# Tuning an antibody against a HigA antidote protein

The target is a bacterial HigA family addiction module antidote protein: MKKLKNVHPGEILKLDFMEPLNVSAYALAKAIHVDQTRIGQLIRGTRSVSADTALRLGKFFNVSAEFWLNIQNRFDLEEERLHKDEYDQIKPIVNT

The starting binder is an antibody Fv: VH: QITLKESGPTLVKPTQTLTLTCTVSGFSLKDHSVHWIRQPPGKALEWLGVIDDEGEKDYNAAFMSRLTITKDNSKNQVVLTMNNMDPVDTATYYCARYLDGGFIFGYWGQGTLVTVSS VL: DIQMTQSPSSLSASVGDRVTITCKASQDIYDDLAWYQQKPGKAPKLLIYDASNRATGVPDRFSGSGYGTDFTFTISSLQPEDIATYFCQQSDLHPFTFGQGTKLEIK

Modelled complex:
Amino acid sequence: MKKLKNVHPGEILKLDFMEPLNVSAYALAKAIHVDQTRIGQLIRGTRSVSADTALRLGKFFNVSAEFWLNIQNRFDLEEERLHKDEYDQIKPIVNT
Amino acid sequence: QITLKESGPTLVKPTQTLTLTCTVSGFSLKDHSVHWIRQPPGKALEWLGVIDDEGEKDYNAAFMSRLTITKDNSKNQVVLTMNNMDPVDTATYYCARYLDGGFIFGYWGQGTLVTVSS
Amino acid sequence: DIQMTQSPSSLSASVGDRVTITCKASQDIYDDLAWYQQKPGKAPKLLIYDASNRATGVPDRFSGSGYGTDFTFTISSLQPEDIATYFCQQSDLHPFTFGQGTKLEIK
């Protein structure tokens, strides 16, 4: 199985929303009433999508807040699985 | 009236740590970000970093290893700390705030000249 | 980082002249550009934001234009009080970056 790239929500934001709609980081930050720092960090992949961010992006791009949060959750789980094997040491309370 | 004012030492020796305080009035640090920008004599302005209304920080990568910005909302103070000062860090240091409704610096402190020399 | 290249670095003109300063960004910054005036020993004063919008209280002789990478700042009729250094700033992405400035003098 070839290794798939884990896609940060900020990459989805940049490539699938901002660029096709010709929206700069400045314009997005202004439109959703957040500091430009938040948008820059999201795009760079150094900031996670919070519930507040998800609600603002959902409103502006006319998608659900859950759309953004589900992408973030998938990213977080995949990052954790790729970097740490310690979870395999945990034994389930129910053995079959 | 919105004001920002930088204070701190004007002379620092090489390798020492610079600490500057930006004291703000006429607005709440809970509602606005504050940026630090410096200008070496006769040279272009350099953006150093920001602390936003929520306390989140972003730093210019060129300074990130030795730069810290903190704030105390109740004291109306934003503090810049820069370690390991060098003569090339001699500059006028400004704190600044955006105009309302945008991300453009409409409010600046008067600036404080910091000289780094033996 | 986005490089801002400003020209000319200095300019000498007469009262009443039209003055033009240019700024070039190393990548597309849309209209996310500001112009500032700075007099010696003073903090910068915002003149133009979003490439073409005058800040409140800025005289009509100051104007800006451009989109993408190439931007122009114009003083339509130079006045004696306009002696200063002028510079651009991209306001799109951190780190915010500034042009090196244009020193404007009266002949």

Heavy and light chain residues carry the prefixes H: and L:, and target residues carry none. Numbering runs sequentially along each chain.

The site includes a helix bearing Y26, A29 and K30, the loop before it (N22 to S24), a polar stretch from D35 to T37, and the basic R38, R44 and R47. Every structure and outcome here is computed, with no binding measurement behind it. Each round modifies the parent sequence, meaning the best design so far.

## Round 1

How is H:F103->Y/L:F96->Y expected to compare with the parent sequence? Predicted binding is comparable, so neither change is kept.

Both rings gain a hydroxyl. In CDR-H3, H:Y103 still lies against Y26, A29, K30 and Q36, and adds hydrogen bonds to the backbone of A29, K30 and V34. In CDR-L3, L:Y96 adds one to Q36. Losses elsewhere, including the H:D58 salt bridge to R44, may offset these gains.

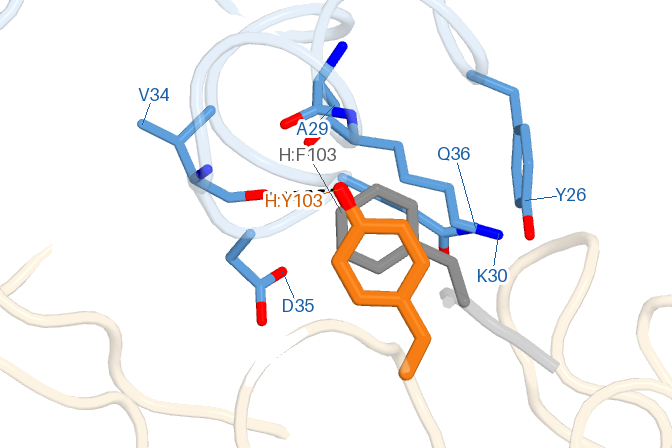
H:F103->Y, with the old side chain gray, the new one orange, and target residues including Y26, K30 and V34 blue. Only one of the repeated predictions is pictured each time, with dashes for its possible hydrogen bonds; the description keeps to bonds found in a majority of the models.

## Round 2

What happens to binding with H:S33->N/L:S91->F? It is predicted to deteriorate, and the parent stays.

In the parent, H:S33 in CDR-H1 hydrogen bonds to D35, and the backbone of L:S91 in CDR-L3 bonds to Q36. The variant cannot be placed reliably on the target. Larger side chains may crowd these polar contacts, but either change could be responsible.

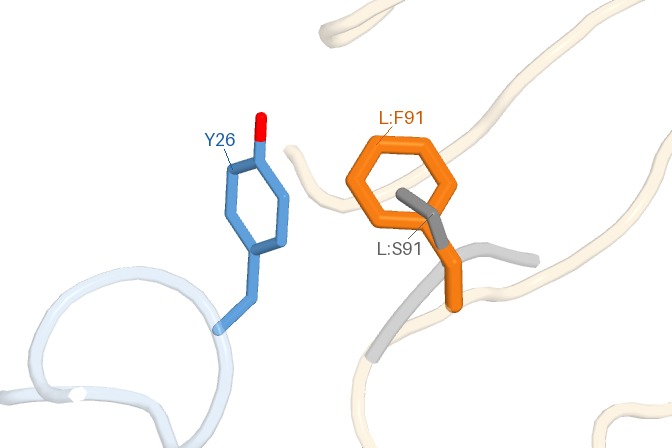
L:S91->F beside target Y26.

## Round 3

Does H:D52->R/L:D50->W help, hurt or make no difference? It hurts predicted binding badly and is dropped.

H:D52 in CDR-H2 rests against D35. L:D50 in CDR-L2 hydrogen bonds to Y26 and forms a salt bridge with K30, which tryptophan cannot do. That is a plausible cost, though there is no dependable model of the new contacts.

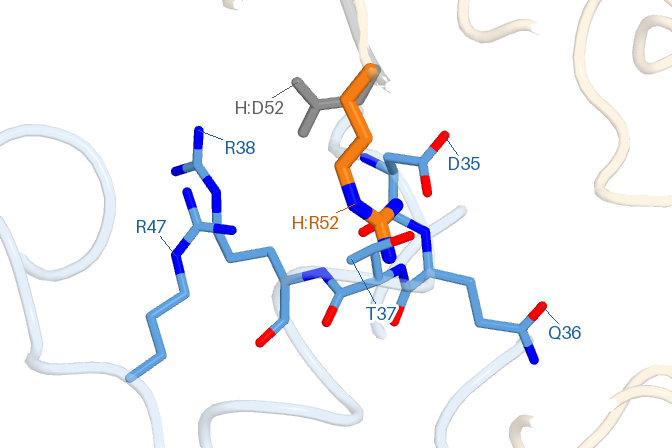
H:D52->R, laid onto the parent's pose, near D35, R38 and R47.

## Round 4

If the budget covers only improvements, does H:Y98->S/L:H94->V qualify? It doesn't; predicted binding falls sharply.

H:Y98 in CDR-H3 only grazes D35 and Q36, while L:H94 in CDR-L3 sits against T37. Replacing both rings with smaller side chains may remove support around this polar stretch, although the variant's pose is uncertain.

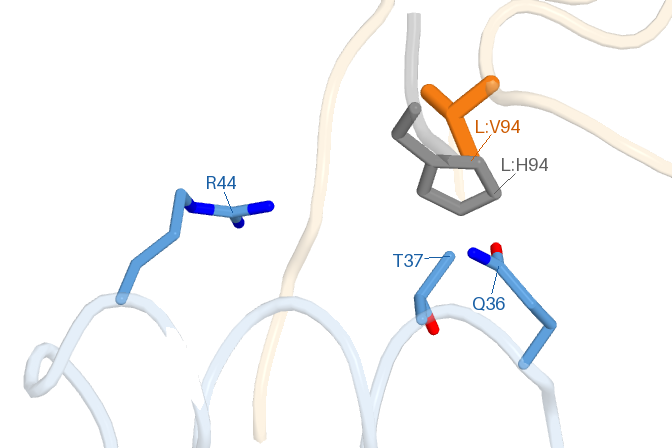
L:H94->V with Q36, T37 and R44.

## Round 5

Is it true that H:Y98->R/L:H94->T binds about as well as the parent sequence? No, it is predicted to bind far worse and is discarded.

Arginine could in principle pair with D35, and threonine offers T37 a polar neighbor, yet no trustworthy pose emerges. Two different replacement pairs now fare poorly, suggesting that at least one original ring matters for its shape.

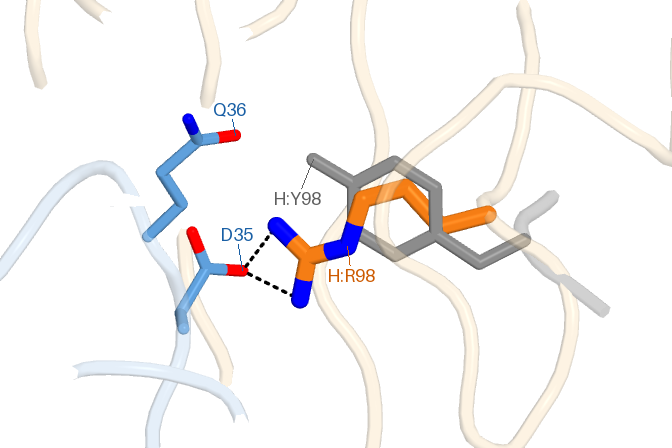
H:Y98->R with D35 and Q36.

## Round 6

Does H:G102->L/L:D92->S sacrifice binding strength? Yes, a great deal in the prediction, so the parent stands.

H:G102 in CDR-H3 just brushes Y26. L:D92 in CDR-L3 hydrogen bonds to the backbone of A25 and, through its own backbone, to Q36. Serine may not reach A25, or leucine may fit poorly near Y26; without a reliable structure, both remain guesses.

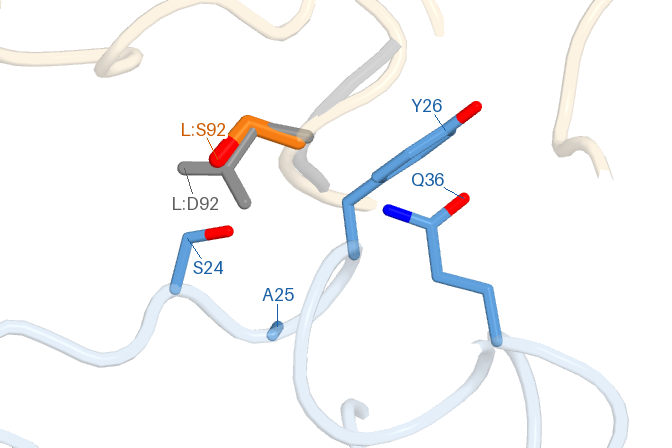
L:D92->S, laid onto the parent's pose, with S24, A25, Y26 and Q36.

## Round 7

What is the expected outcome of L:D32->A/L:S91->T? Predicted binding improves, and this becomes the parent sequence.

In CDR-L1, L:A32 gives up a hydrogen bond to S24 but stays against Y26. L:T91 keeps the backbone bond to Q36. Nearby, L:Y30 now meets V23, L:D92 meets S24 and L:L93 meets A25, while some heavy chain contacts with D35 and R38 disappear. Removing a charge beside Y26 may let the light chain settle closer, but the credit belongs to the pair.

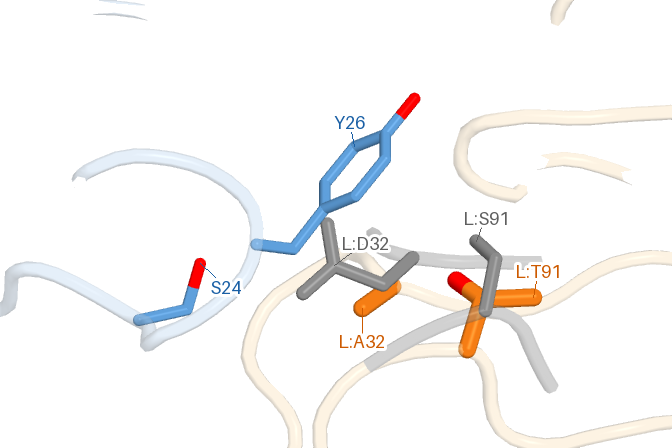
L:D32->A/L:S91->T with S24 and Y26.

## Round 8

How does binding respond to H:E56->D/H:F103->Y? It is predicted to stay level, so the parent is unchanged.

H:D56 in CDR-H2 turns a marginal contact with R47 into a salt bridge, and H:Y103 adds a hydrogen bond to the V34 backbone. H:S33 and H:Y98 also gain bonds, to D35 and Q36 respectively. These polar contacts may only just repay the cost of displacing water.

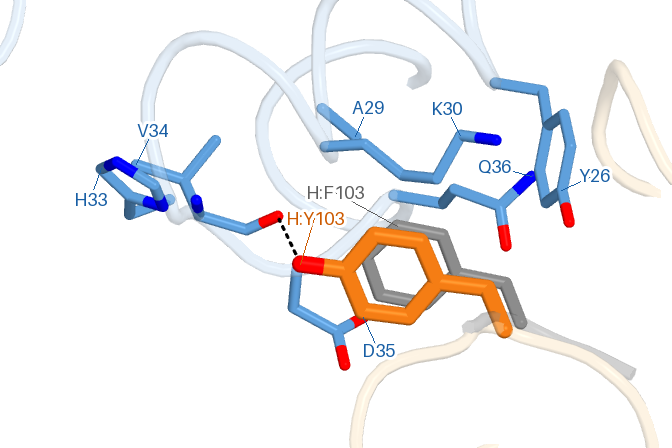
H:F103->Y among Y26, A29, K30, V34 and Q36.

## Round 9

Is L:T91->Y/L:L93->F helpful, harmful or neutral? It is very harmful to computed binding and is set aside.

L:Y91 retains the backbone bond to Q36 and reaches Y26, while position L:93 trades A25 for I43 and R44. The light chain's recent gains at V23 and S24 vanish. As in round 2, an aromatic at L:91 may be too bulky, though neither round tests it alone.

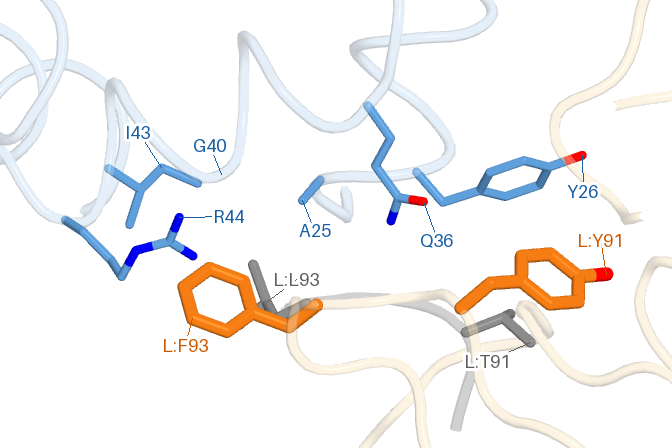
L:T91->Y/L:L93->F with A25, Y26, Q36, I43 and R44.

## Round 10

Does H:G102->D/H:F103->Y earn a place on a budget reserved for improvements? It does; predicted binding rises, and both changes are carried forward.

Where glycine made no lasting contact, H:D102 hydrogen bonds to Y26 and forms a salt bridge with K30. H:Y103 keeps the ring's packing and bonds to the backbone of A29 and V34. Since this tyrosine appeared in two neutral pairs, the aspartate plausibly makes the difference, though it may need the tyrosine alongside.

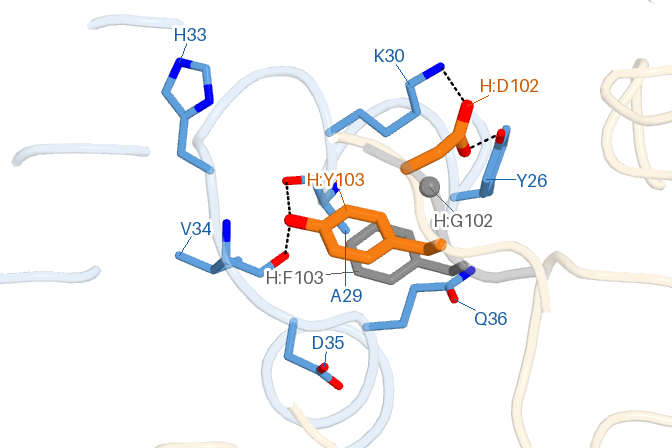
H:G102->D/H:F103->Y with Y26, A29, K30 and V34.

## Round 11

True or false: H:I104->T/L:Y30->L and the parent sequence bind about equally? False; the variant is predicted to bind worse and is not kept.

H:I104 in CDR-H3 presses against Y26, which the smaller, more polar threonine hardly reaches. In CDR-L1, L:L30 preserves the tyrosine's contacts with N22 and S24 and also touches V23. Reduced hydrophobic cover on Y26 is the more visible explanation, but losing the light chain ring may matter too.

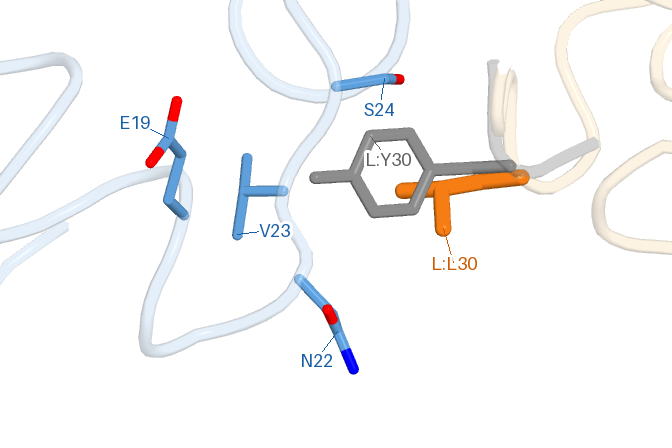
L:Y30->L with E19, N22, V23 and S24.

## Round 12

Is binding strength given up with L:D50->W/L:H94->N? Yes, the predicted loss is large, and the parent remains.

L:W50 still hydrogen bonds to Y26 and touches K30, but the salt bridge is gone. L:N94 stays against T37 and adds a backbone bond to R44. The result fits a preference for an acid beside K30, a ring at L:94, or both.

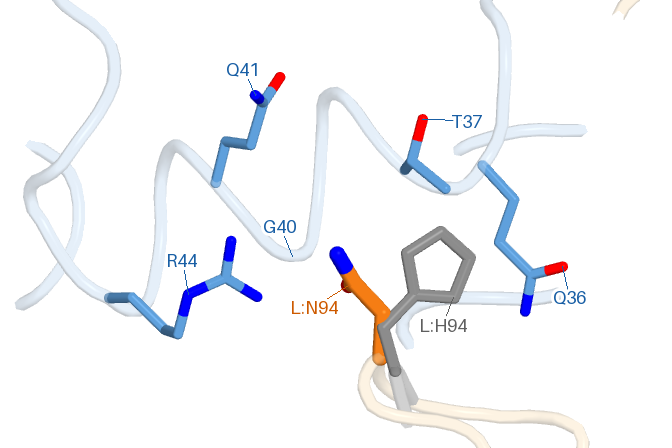
L:H94->N with Q36, T37, Q41 and R44.

## Round 13

Where is H:S33->D/L:H94->L expected to stand against the parent sequence? Its computed binding is severely impaired, so it is rejected.

H:S33 hydrogen bonds to D35 in the current parent, and aspartate replaces that bond with two neighboring negative charges. L:L94 still contacts T37 but lacks histidine's flat, polar ring. Repulsion is a likely contributor, though the two effects cannot be separated.

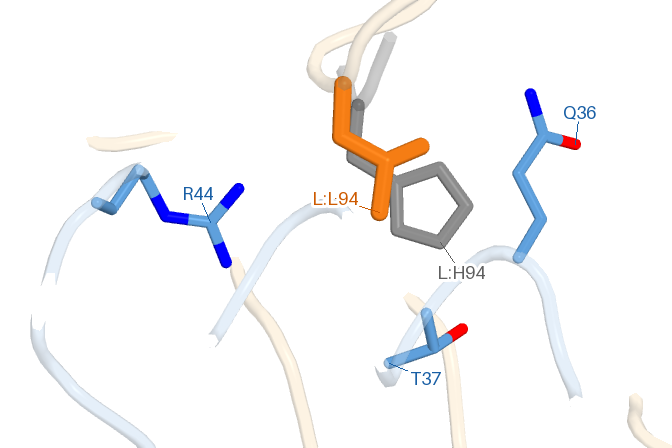
L:H94->L with Q36, T37 and R44.

## Round 14

What happens when the binder carries H:Y98->R/H:Y103->F? Binding is expected to weaken, so both tyrosines stay.

H:R98 exchanges a hydrogen bond to Q36 for a salt bridge with D35. H:F103 loses the bonds to the target backbone and most of the packing, only skimming Y26 and K30. Phenylalanine packed well here earlier, so its altered neighbors may be shifting the loop.

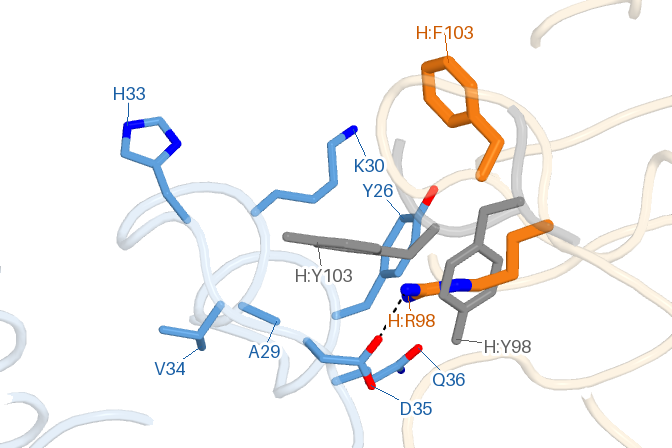
H:Y98->R/H:Y103->F with Y26, K30, D35 and Q36.

## Round 15

How does H:Y103->R/H:I104->T rate: help, harm or neither? It does heavy harm to predicted binding and goes no further.

H:R103 retains much of the packing and the V34 bond, but loses the A29 bond and the D35 contact, and brings positive charge near K30. H:T104 again falls almost out of reach of Y26. This helix face seems to prefer aromatic and hydrophobic cover from these positions.

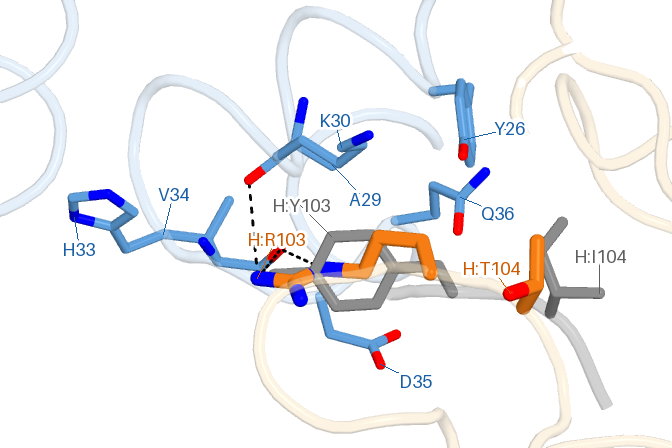
H:Y103->R/H:I104->T with Y26, A29, K30 and V34.

## Round 16

With funds only for stronger binders, does H:D58->Y/H:Y98->L make the cut? It doesn't; predicted binding drops steeply.

H:D58 in CDR-H2 forms a salt bridge with R44, and H:Y98 hydrogen bonds to Q36. The replacements lack the charge and the hydroxyl, respectively. Both interactions are presumably lost, although the variant's placement is too uncertain to show it.

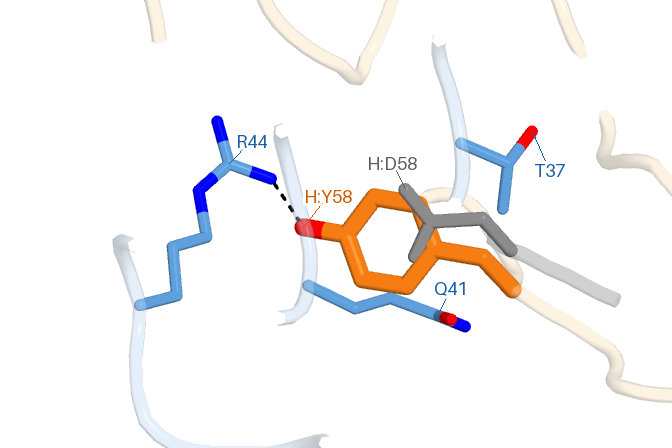
H:D58->Y with T37, Q41 and R44.

## Round 17

Is it fair to claim that H:K57->T/L:Y30->Q matches the parent sequence? No; predicted binding is far worse, and the parent holds.

H:T57 in CDR-H2 keeps the backbone bond to Q41. L:Q30 still touches N22 and S24 and adds hydrogen bonds to N22. However, H:D102 loses its bond to Y26, and L:D92 its contact with S24. The ring at L:30 may help seat the binder, but the contacts don't fully explain so large a drop.

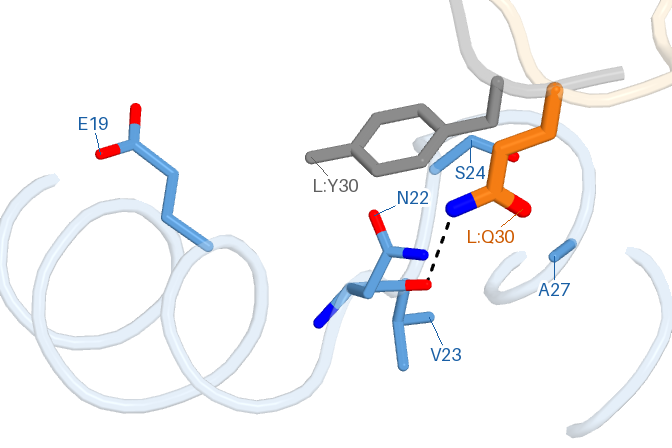
L:Y30->Q with E19, N22, V23 and S24.

## Round 18

Does H:H32->Y/H:F105->L cost binding strength? No, predicted strength improves, and both changes are kept.

Neither H:32 in CDR-H1 nor H:105 in CDR-H3 makes a consistent target contact, before or after. The only new interaction puts H:D53 near the like-charged D35, so the contacts don't explain the gain. An indirect effect on loop shape is possible.

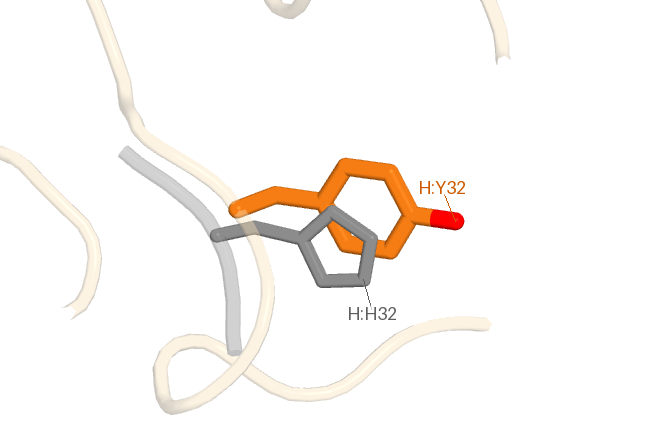
H:H32->Y, with no target residue close enough to draw.

## The resulting design

Round 18 gives the best design overall: VH: QITLKESGPTLVKPTQTLTLTCTVSGFSLKDYSVHWIRQPPGKALEWLGVIDDEGEKDYNAAFMSRLTITKDNSKNQVVLTMNNMDPVDTATYYCARYLDGDYILGYWGQGTLVTVSS VL: DIQMTQSPSSLSASVGDRVTITCKASQDIYDALAWYQQKPGKAPKLLIYDASNRATGVPDRFSGSGYGTDFTFTISSLQPEDIATYFCQQTDLHPFTFGQGTKLEIK

It carries H:H32->Y/H:G102->D/H:F103->Y/H:F105->L/L:D32->A/L:S91->T and is predicted to bind far better than the start.

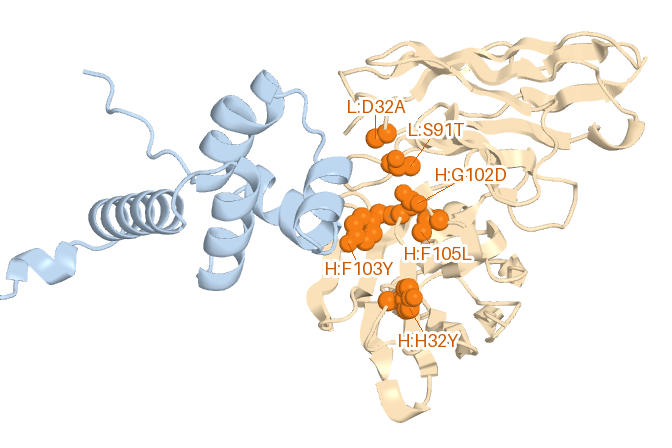
The final complex, with the target pale blue, the binder pale orange and side chains that differ from the start as orange spheres.

## What this target wants

Changes always come in pairs here, so preferences at single positions are inferences.

Around Y26 and K30, the predictions favor close packing flanked by acids. H:Y103, H:I104 and L:A32 cover Y26, while H:D102 and L:D50 each hydrogen bond to it and pair with K30.

Along Q36 and T37, they favor keeping the rings of H:Y98 and L:H94, with a compact residue at L:91. At the edges, they favor an aromatic L:Y30 against N22 to S24, L:D92 at the A25 backbone and L:A32 left uncharged, with acidic H:D58 facing R44. Away from direct contact, H:Y32 and H:L105 are favored together.

The predictions argue against bulky aromatics at L:91, an acid at H:33 beside D35, a small polar residue at H:104, and removing the acids that meet K30 or R44. An extra hydrogen bond or salt bridge does not reliably improve computed binding, especially when existing packing is lost along the way.